The target was the short-chain dehydrogenase/reductase SDR from Actinomycetes.

Target sequence: MSELLDFTGKVVLITGGATGIGRATALAFAQQGARVVVGDVDDRAAETVRLIEESGGTALFVRTDVTSAADVQQLVRTTVDTYGGLHVAFNNAGILPPTGPLAEQSEDDFDRTIAVDLKGVFLALKYEIEHMAAAGGGSIINTASVAGVIADPGMAPYVAAKHGVVGLTRAAAIDYAAAGVRVNALAPGLVDTPMTKVWQEDAEIWDAVAASNGFHRAAAPEEIAGTVLFLASDLASFTTGTVVTADAGQTAH

Starting nanobody (VHH), numbered sequentially along the chain: QVQLVESGGGLVQAGDSLRLSCAASGRDLEYYTFAWFRQAPGKEREFVAAINWEYGSTYYADSVRGRFTISKDNAKNTVNLRMNSLKSEDTAIYYCAAIPQGLGFNWNNPKDYRYWGQGTQVTVSS

This is the structural model for those sequences.
């Protein structure tokens, strides 16, 4: 791998790393020499750590509810105490939204979606930046979605949360650029993950969903991980406050 | 893929209670919403109740609100409908159904549901 994507000596924190994009990204950073901490409520994050260790890498799982300020604070503290720093954060934890017309959405479902997909990113940013700004810089990537730049029918709470993540990204980037902290959003389109695998069970549904992008397929999670590695690297040293779509052209029109 | 098998139907008298059970099998059940629909003779299927597996959120048709309770049992992988204060107009074939989360699916529209059980008859005599 190019020295420009070498993460040897870097400490990388990932939320939502038990499966999907988060797992693939954790594996990709470890393959490039990073020490990886995975925060998740899902015990399958232990499998992500085992996969990294079997490949000769270094990783740690910390059970973390991103809606808990105490859990997120402890996640950052444990990362710094265990590996001596925090250089990259990938704030990727999220949940599937309740669906249906906006007026039929319950307040409880709205609140849960906001708490995980938006407030969880805010809490992560808060404590990650607290360390990075004092330590001379870092790179933060927040998982938004194509739903953070456009809307799909029936997904109002999720669309609101993901647009909010774009807003938090821009605000944090502006506030901390002078401290050497870069903050960018990733807006994936259709990705083959456990969250979307259930859609594949119905060929009619899947054909329609896949047809929404220019490649007419889902991305492998590894195809999204590459964009995260770029944004984390010195190749992106002048990139902050932006939303990078990885959506096979879904939102380009 | 999700398979659904209903049980618990039968003949009861008005004012009685009955509990329906839907055994769900398959992988990744946490990414589905489950519902009960019913179809009276000569009528379209209508929504009764739904539960989102992951959130535990519940939804009810106005005609059953306060009388019916939908719940899930994670250990048994079942979705249950407790029906209290049954009326003759509750007579129908009751169907368990499942729909993936996301994609704008509407939990109260039977045309959006992809997985269906075979149904169980509930008959409420006056």
């Amino acid at each position: 791998m190019s020295e420009l994507l070498d993460f040897t000596g870097k400490v990388v924190l990932i939320t939502g790393g038990a499966t999907g994009i988060g797992r693939a990204t954790a594996l990709a950073f470890a393959q490039q020499g990073a020490r990886v901490v995975v925060g998740d409520v899902d015990d399958r994050a232990a499998e992500t750590v085992r996969l990294i260790e079997e490949s000769g890498g270094t990783a740690l799982f910390v059970r973390t509810d991103v809606t808990s300020a105490a859990d997120v604070q402890q996640l950052v503290r444990t990362t710094v105490d265990t590996y001596g720093g925090l250089h990259v954060a990938f704030n990727n934890a999220g949940i599937l939204p309740p669906t249906g017309p906006l007026a039929e959405q319950s307040e409880d479902d709205f609140d849960r979606t906001i708490a995980v997909d938006l407030k969880g990113v805010f809490l992560a940013l808060k404590y990650e930046i607290e360390h990075m700004a004092a330590a001379g810089g870092g790179s933060i990537i927040n998982t938004a979605s194509v739903a953070g730049v456009i809307a799909d029918p029936g997904m109002a709470p999720y669309v609101a949360a993901k647009h909010g993540v774009v807003g938090l990204t821009r605000a944090a980037a502006i506030d901390y650029a002078a401290a050497g902290v870069r903050v960018n959003a990733l807006a994936p389109g259709l990705v083959d993950t456990p969250m979307t695998k259930v859609w594949q069970e119905d060929a009619e549904i899947w054909d329609a969903v896949a047809a929404s992008n220019g490649f007419h397929r889902a991305a492998a999670p590894e195809e999204i991980a590459g964009t995260v590695l770029f944004l984390a690297s010195d190749l992106a040293s002048f990139t902050t406050g932006t939303v990078v779509t990885a959506d096979a052209g879904q939102t380009a029109h | 893929q999700v398979q659904l098998v209903e049980s618990g139907g039968g003949l009861v008298q008005a004012g009685d209670s009955l509990r329906l059970s839907c055994a769900a099998s398959g992988r990744d059940l946490e990414y589905y919403t489950f519902a009960w629909f019913r179809q009276a003779p000569g009528k379209e299927r209508e929504f009764v109740a739904a539960i989102n597996w992951e959130y535990g959120s519940t939804y009810y048709a106005d005609s059953v609100r306060g009388r019916f309770t939908i719940s899930k049992d994670n250990a048994k992988n079942t979705v249950n409908l407790r029906m209290n204060s049954l009326k003759s107009e509750d007579t129908a074939i009751y169907y368990c159904a499942a729909i993936p989360q996301g994609l704008g699916f509407n939990w109260n529209n039977p045309k959006d549901y992809r997985y269906w059980g075979q149904g169980t008859q509930v008959t409420v005599s006056s």

All structures and effects on binding described here came from a prediction model, and none was measured in the laboratory.

## Mutant 1: positions 55 and 101

The swaps were Y to F at position 55 in CDR2 and Q to E at position 101 in CDR3. Predicted affinity increased, and this became the running best. Binder Y55 had rested against target I95, P97 and P98 and hydrogen-bonded to the L96 backbone. F55 gave up that bond but touched the whole I95–P98 stretch, plus D109 and R112. Binder E101 kept its backbone hydrogen bond to target W199 and added contact with P98. Broader packing may have helped, through either swap.

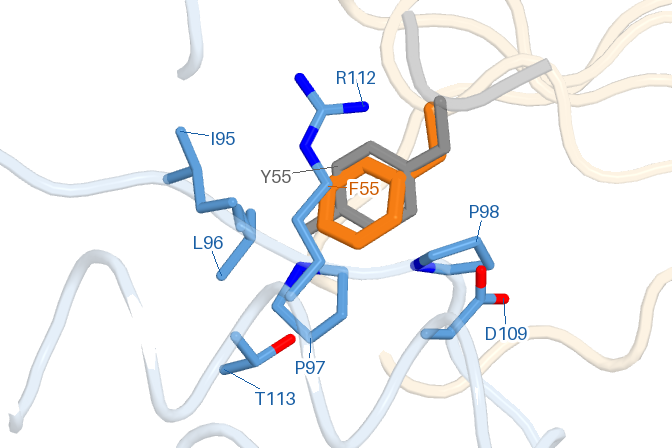
Y to F at binder position 55, with the old side chain gray, the new one orange, and target residues including I95–P98, D109 and R112 blue. Only one of the repeated predictions is pictured each time, with dashes for its possible hydrogen bonds; the discussion ignores those that don't recur across predictions.

## Mutant 2: positions 55, 101 and 114

This mutant combined F to R at position 55, E to Q at position 101 and R to H at position 114. It came out far behind in the prediction. The model could not place the binder reliably, so no new contacts could be read. Plausible costs included putting a positive charge near target R112 and removing the CDR3 arginine that had formed a salt bridge with target D202.

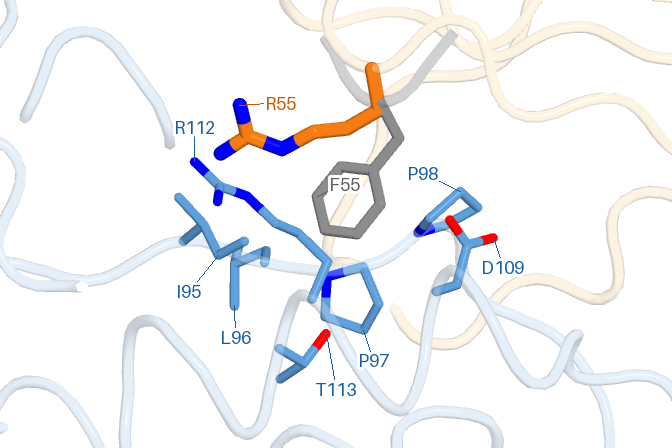
F to R at binder position 55, with target I95–P98, D109 and R112.

## Mutant 3: positions 105 and 108

In CDR3, F to L at position 105 was paired with N to Y at position 108. The pair was predicted to diminish binding. Binder L105 kept the backbone hydrogen bond to target T99 but lost the ring's contact with I205. Binder N108 had only grazed target E104, and the tyrosine found no lasting partner.

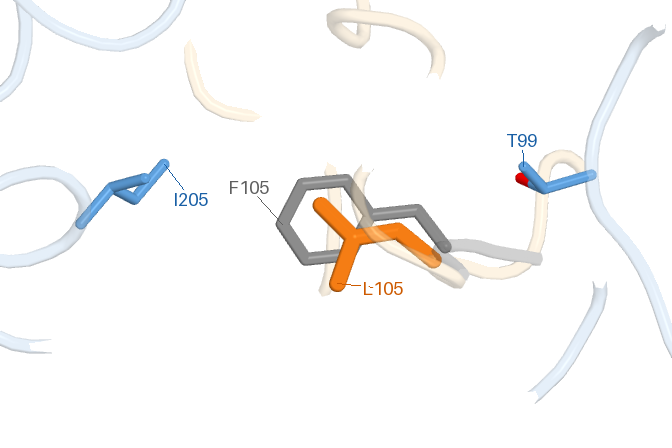
F to L at binder position 105, with target T99 and I205.

## Mutant 4: positions 102 and 115

The swaps, both in CDR3, were G to N at position 102 and Y to K at position 115. Predicted affinity decreased. Both original residues had only brushed the target, whereas N102 met target L96 and hydrogen-bonded to the P97 backbone, and K115 formed a salt bridge with E201. Binder P100 also reached target V198, but binder Y59 lost its hydrogen bond to D109. The gains may have come at the price of a poorer overall fit.

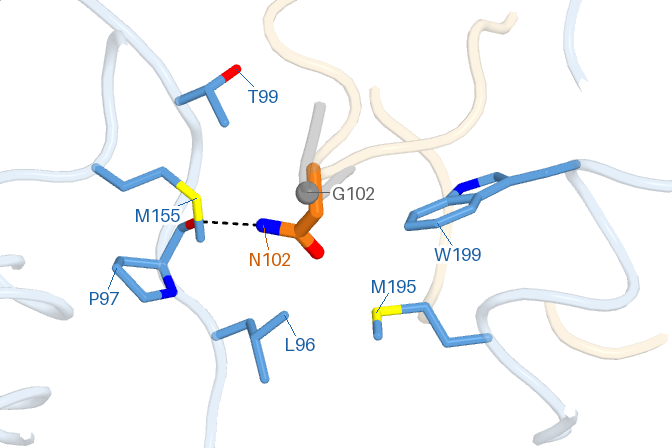
G to N at binder position 102, with target L96, P97, T99, M155 and W199.

## Mutant 5: position 105

Here F to L at position 105 was made alone, and it came out behind in the prediction. Again the backbone bond to target T99 survived while contact with I205 disappeared, and binder P100 also left target W199. In this version of the loop, leucine apparently could not reach as far as the ring. This swap alone could therefore account for mutant 3.

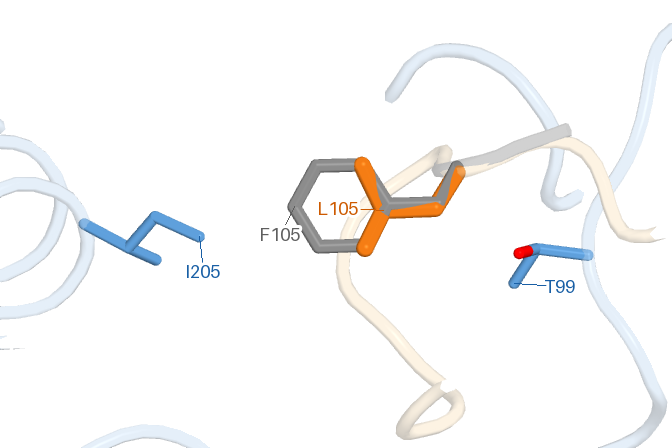
F to L at binder position 105, beside target T99 and I205.

## Mutant 6: positions 57, 59 and 104

This mutant carried S to P at position 57 and Y to I at position 59 in CDR2, with G to F at position 104 in CDR3. It was predicted to diminish binding. The CDR2 swaps removed hydroxyls that had hydrogen-bonded to target D109. Binder F104 gained contact with target G100, P101, P153 and G154, but the loop seemed to shift: binder F105 lost both T99 and I205, and L103 took over the T99 bond. Either disruption could have been responsible.

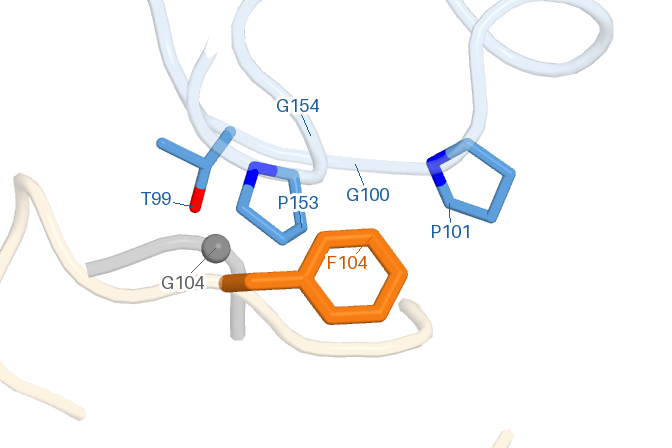
G to F at binder position 104, with target G100, P101, P153 and G154.

## Mutant 7: positions 31, 103 and 105

The swaps were Y to F at position 31 in CDR1, L to P at position 103 and F to L at position 105. Together they were predicted to boost binding, giving a new running best. Binder F31 kept the tyrosine's contacts with target P194, M195 and V198. Binder P103 retained target W199 and V209 and traded I205 for D152 and M155. Binder L105 now reached I205 and added a backbone hydrogen bond to target G100, while binder G102 bonded to T99. Proline restricts the backbone, and may have shaped the loop so that a previously unfavorable leucine fitted.

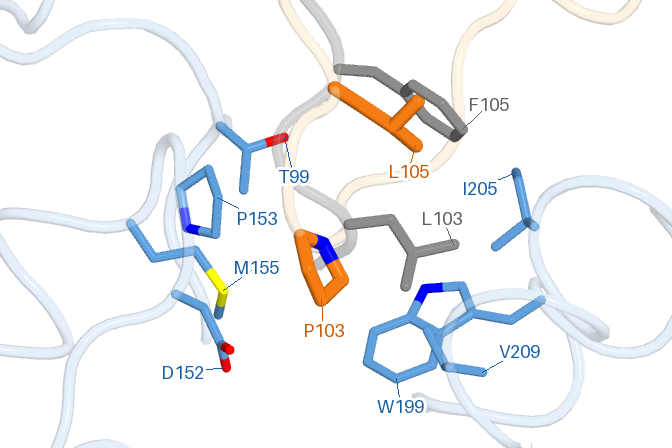
L to P at binder position 103 and F to L at position 105, with target T99, D152, M155, W199, I205 and V209.

## Mutant 8: position 103

With P to K at position 103 alone, predicted affinity decreased sharply. The lysine touched target W199, I205 and V209, much as leucine had, but lost D152 and M155. Binder E101 also left target L96, and binder L105 and N106 lost their links to target G100. This supported a shaping role for proline, although a charge among greasy side chains probably hurt too.

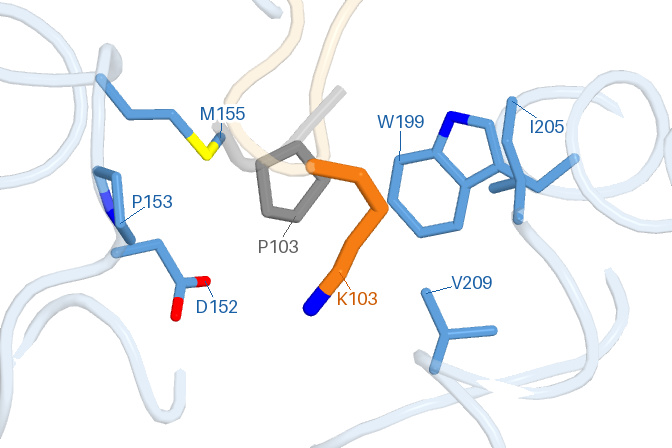
P to K at binder position 103, with target D152, M155, W199, I205 and V209.

## Mutant 9: position 106

The single swap N to Y at position 106 in CDR3 came out ahead in the prediction and joined the running best. Asparagine had touched target G100 and P101, and tyrosine extended this to P153 and G154. Glycine and proline offer surfaces that an aromatic ring can cover well. That gain, with new contacts from binder W107 and N108, apparently outweighed losses that included the backbone bond from binder L105 to target G100.

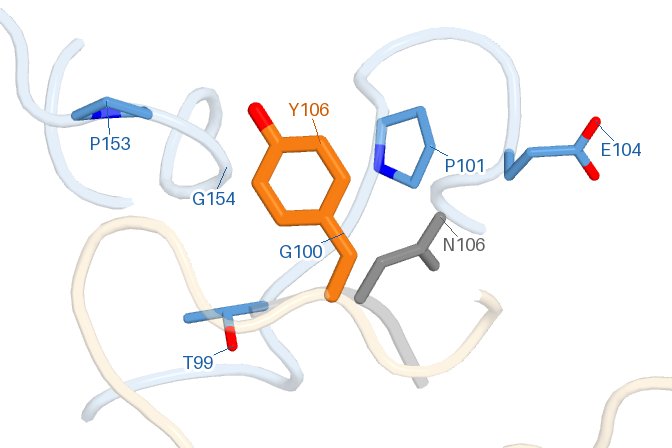
N to Y at binder position 106, with target G100, P101, P153 and G154.

## Mutant 10: position 104

On its own, G to V at position 104 was predicted to diminish binding greatly. The glycine had made a backbone-to-backbone hydrogen bond with target P153, whereas valine held no persistent contact. Binder P103 also lost target D152, and binder N108 lost target P101. The loop probably needed glycine's small size or backbone freedom here, which would also fit mutant 6.

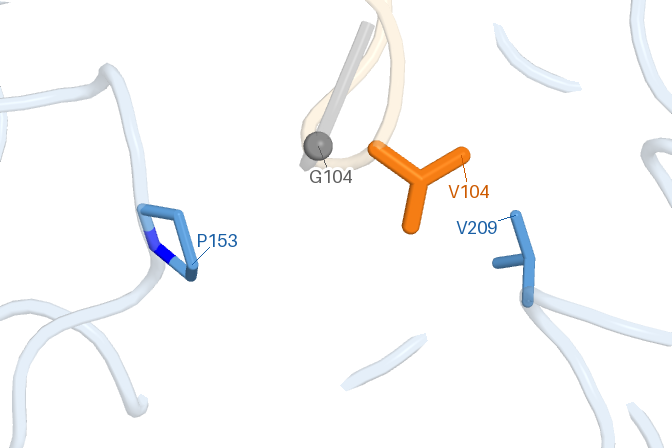
G to V at binder position 104, with target P153 and V209.

## Mutant 11: positions 30, 100 and 104

This mutant combined E to T at position 30 in CDR1, P to T at position 100 and G to I at position 104. It fell far behind in the prediction, and the model found no dependable arrangement of the complex. Binder E30 had scarcely met target R44, while binder P100 had rested against V198 and I205. Given the valine result, another branched side chain at 104 was the likeliest cause, though it was not isolated.

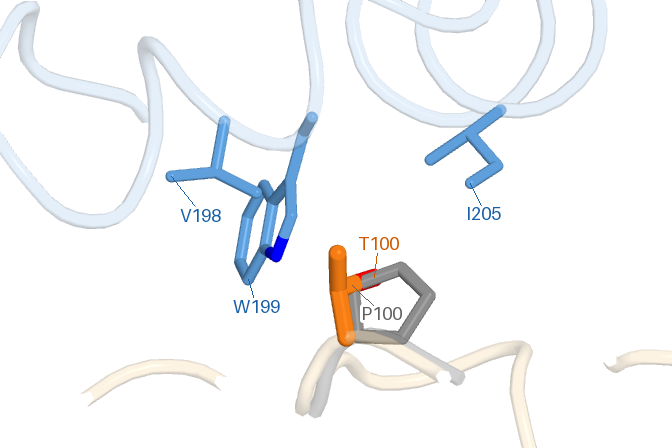
P to T at binder position 100, with target V198, W199 and I205.

## Mutant 12: positions 32, 55 and 106

The swaps were Y to L at position 32 in CDR1, F to I at position 55 and Y to L at position 106. Predicted affinity decreased steeply. Binder L32 nearly lost target V198, I55 kept only I95, P97 and R112, and L106 no longer reached P153 or G154. Each aliphatic replacement covered less than its aromatic predecessor, suggesting that hydrophobicity alone was not enough.

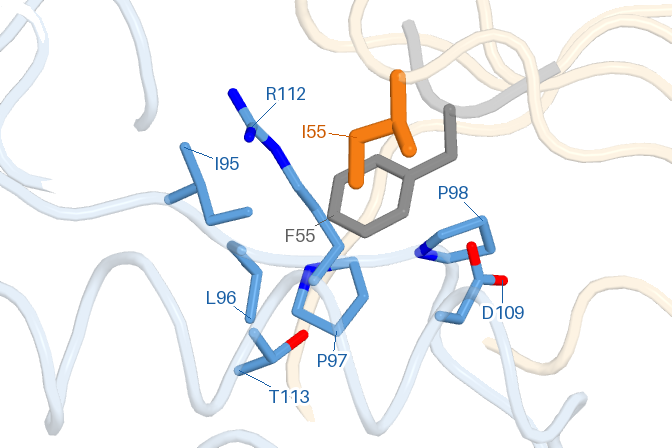
F to I at binder position 55, with target I95–P98, D109 and R112.

## Mutant 13: positions 55 and 101

F to W at position 55 came with E to R at position 101. The pair was predicted to boost binding and was carried forward. Binder W55 kept all of phenylalanine's contacts and added a hydrogen bond to the target L96 backbone. Binder R101 gave up glutamate's bonds to target T99, but lay along L96–P98, bonded to the L96 backbone and kept its link to W199. Both side chains combine a large packing surface with hydrogen-bond donors, which plausibly suited this exposed backbone.

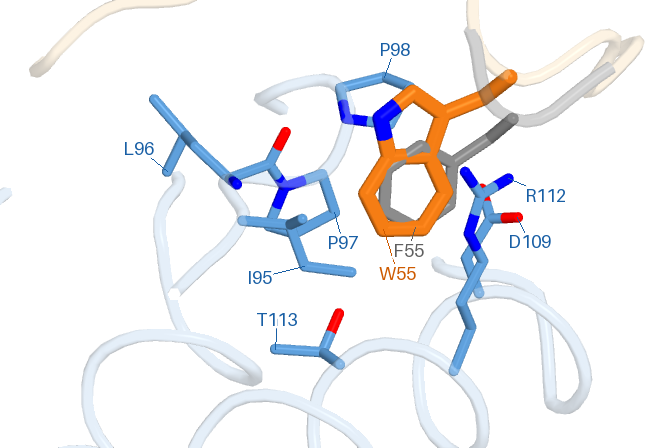
F to W at binder position 55, with target I95–P98, D109 and R112.

## Mutant 14: positions 28 and 55

The swaps were D to Y at position 28 in CDR1 and W to S at position 55. This mutant came out well behind the running best, with a large predicted loss. Binder Y28 removed a negative charge near target E201 and spread from V198 to P194 and K197. Binder S55, however, kept only a faint contact with target D109. Uncovering the I95–P98 stretch probably outweighed any benefit in CDR1.

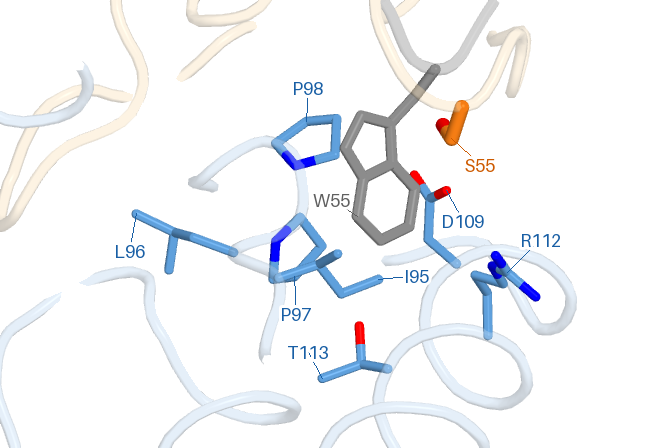
W to S at binder position 55, with target I95–P98, D109 and R112.

## Mutant 15: positions 31, 52 and 114

This mutant carried F to M at position 31, N to F at position 52 in CDR2 and R to P at position 114. Predicted affinity increased, making it the running best. The contacts did not explain why. Binder M31 kept target M195 and V198 but lost P194, and F52 touched P98 as asparagine had. Binder P114 stayed against target D202 and I205 without arginine's salt bridges to D202 and E204, and binder W55 lost its bond to L96. A stiffer CDR3 or better burial of P98 might have compensated.

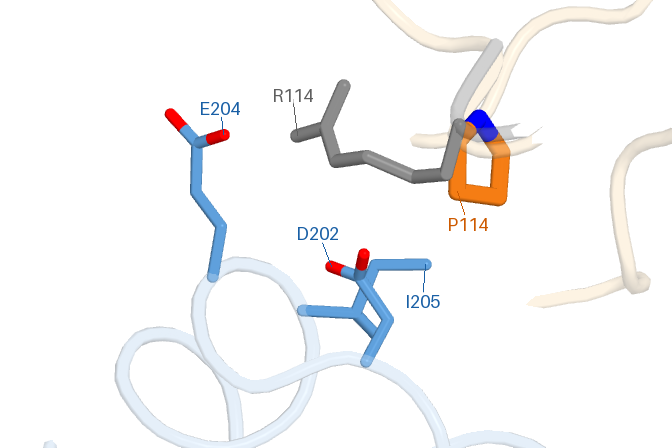
R to P at binder position 114, with target D202, E204 and I205.

## Mutant 16: positions 101 and 102

R to S at position 101 and G to N at position 102 together were predicted to diminish binding. Binder S101 still touched target L96 and hydrogen-bonded to P97 and W199, but lost arginine's packing along P97 and P98. Binder N102 kept the backbone bond to target T99 and added contact with W199. As in mutant 4, new contacts from this asparagine came without a predicted benefit, though it was never tested alone.

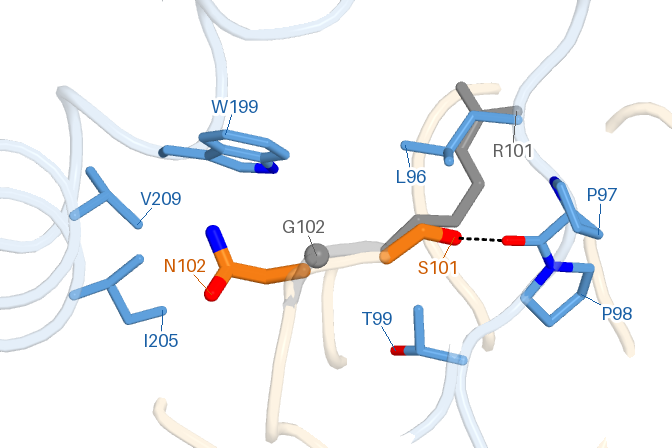
R to S at binder position 101 and G to N at position 102, with target L96–T99 and W199.

## Mutant 17: positions 31, 55 and 107

The swaps were M to Y at position 31, W to F at position 55 and W to Y at position 107 in CDR3. The mutant came out behind in the prediction. Binder Y31 regained target P194, but F55 now touched only I95 and R112. Binder Y107 kept the backbone bond to target T99 and gained one to E104, yet lost packing against P98, T99 and Q105. The smaller rings probably left too much surface uncovered.

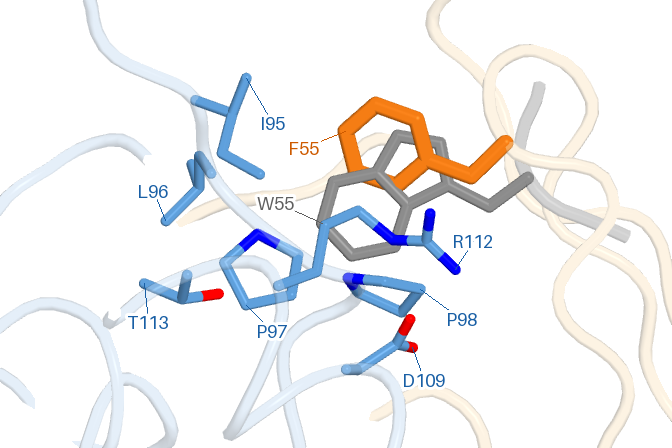
W to F at binder position 55, with target I95–P98, D109 and R112.

## What the target wants

The overall best was mutant 15, which came out far ahead of the starting nanobody in the prediction, with a confidently modelled interface.

Its sequence: QVQLVESGGGLVQAGDSLRLSCAASGRDLEMYTFAWFRQAPGKEREFVAAIFWEWGSTYYADSVRGRFTISKDNAKNTVNLRMNSLKSEDTAIYYCAAIPRGPGLYWNNPKDYPYWGQGTQVTVSS

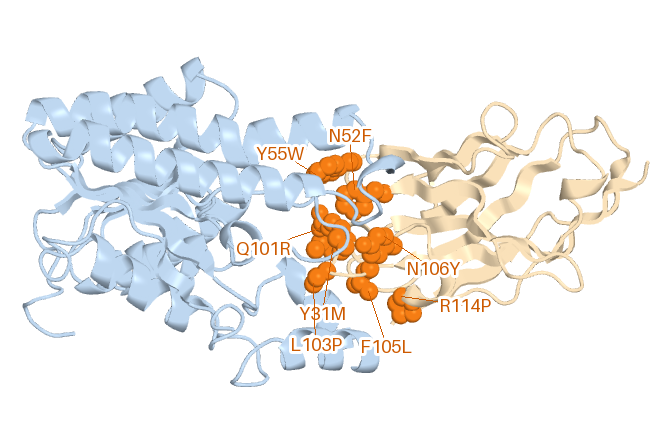
The final complex, with the target pale blue, the binder pale orange and side chains that differ from the start as orange spheres.

The predictions favored broad coverage of the target's I95–P101 loop. The best design supplied tryptophans at binder positions 55 and 107, a long arginine at 101, and phenylalanine at 52, although several of these were only changed in combination. Tyrosine at 106, spanning target G100, P101, P153 and G154, was the one gain shown by a single swap.

They also favored a precisely shaped CDR3, with proline at 103 against target M155 and W199, glycine at 104 bonding to P153, and probably glycine at 102. Leucine at 105 reached target I205 once proline occupied 103. Around this core, binder S57 and Y59 offered hydroxyls to target D109, while M31, Y32, P100 and P114 gave largely nonpolar cover to the M195–I205 region.

The predictions argued against a side chain at 104, lysine at 103, non-aromatic residues at 55 and, less certainly, removing the hydroxyls at 57 and 59. Salt bridges were a poor guide: a mutant that gained one fell behind, and the best design did without those at 114.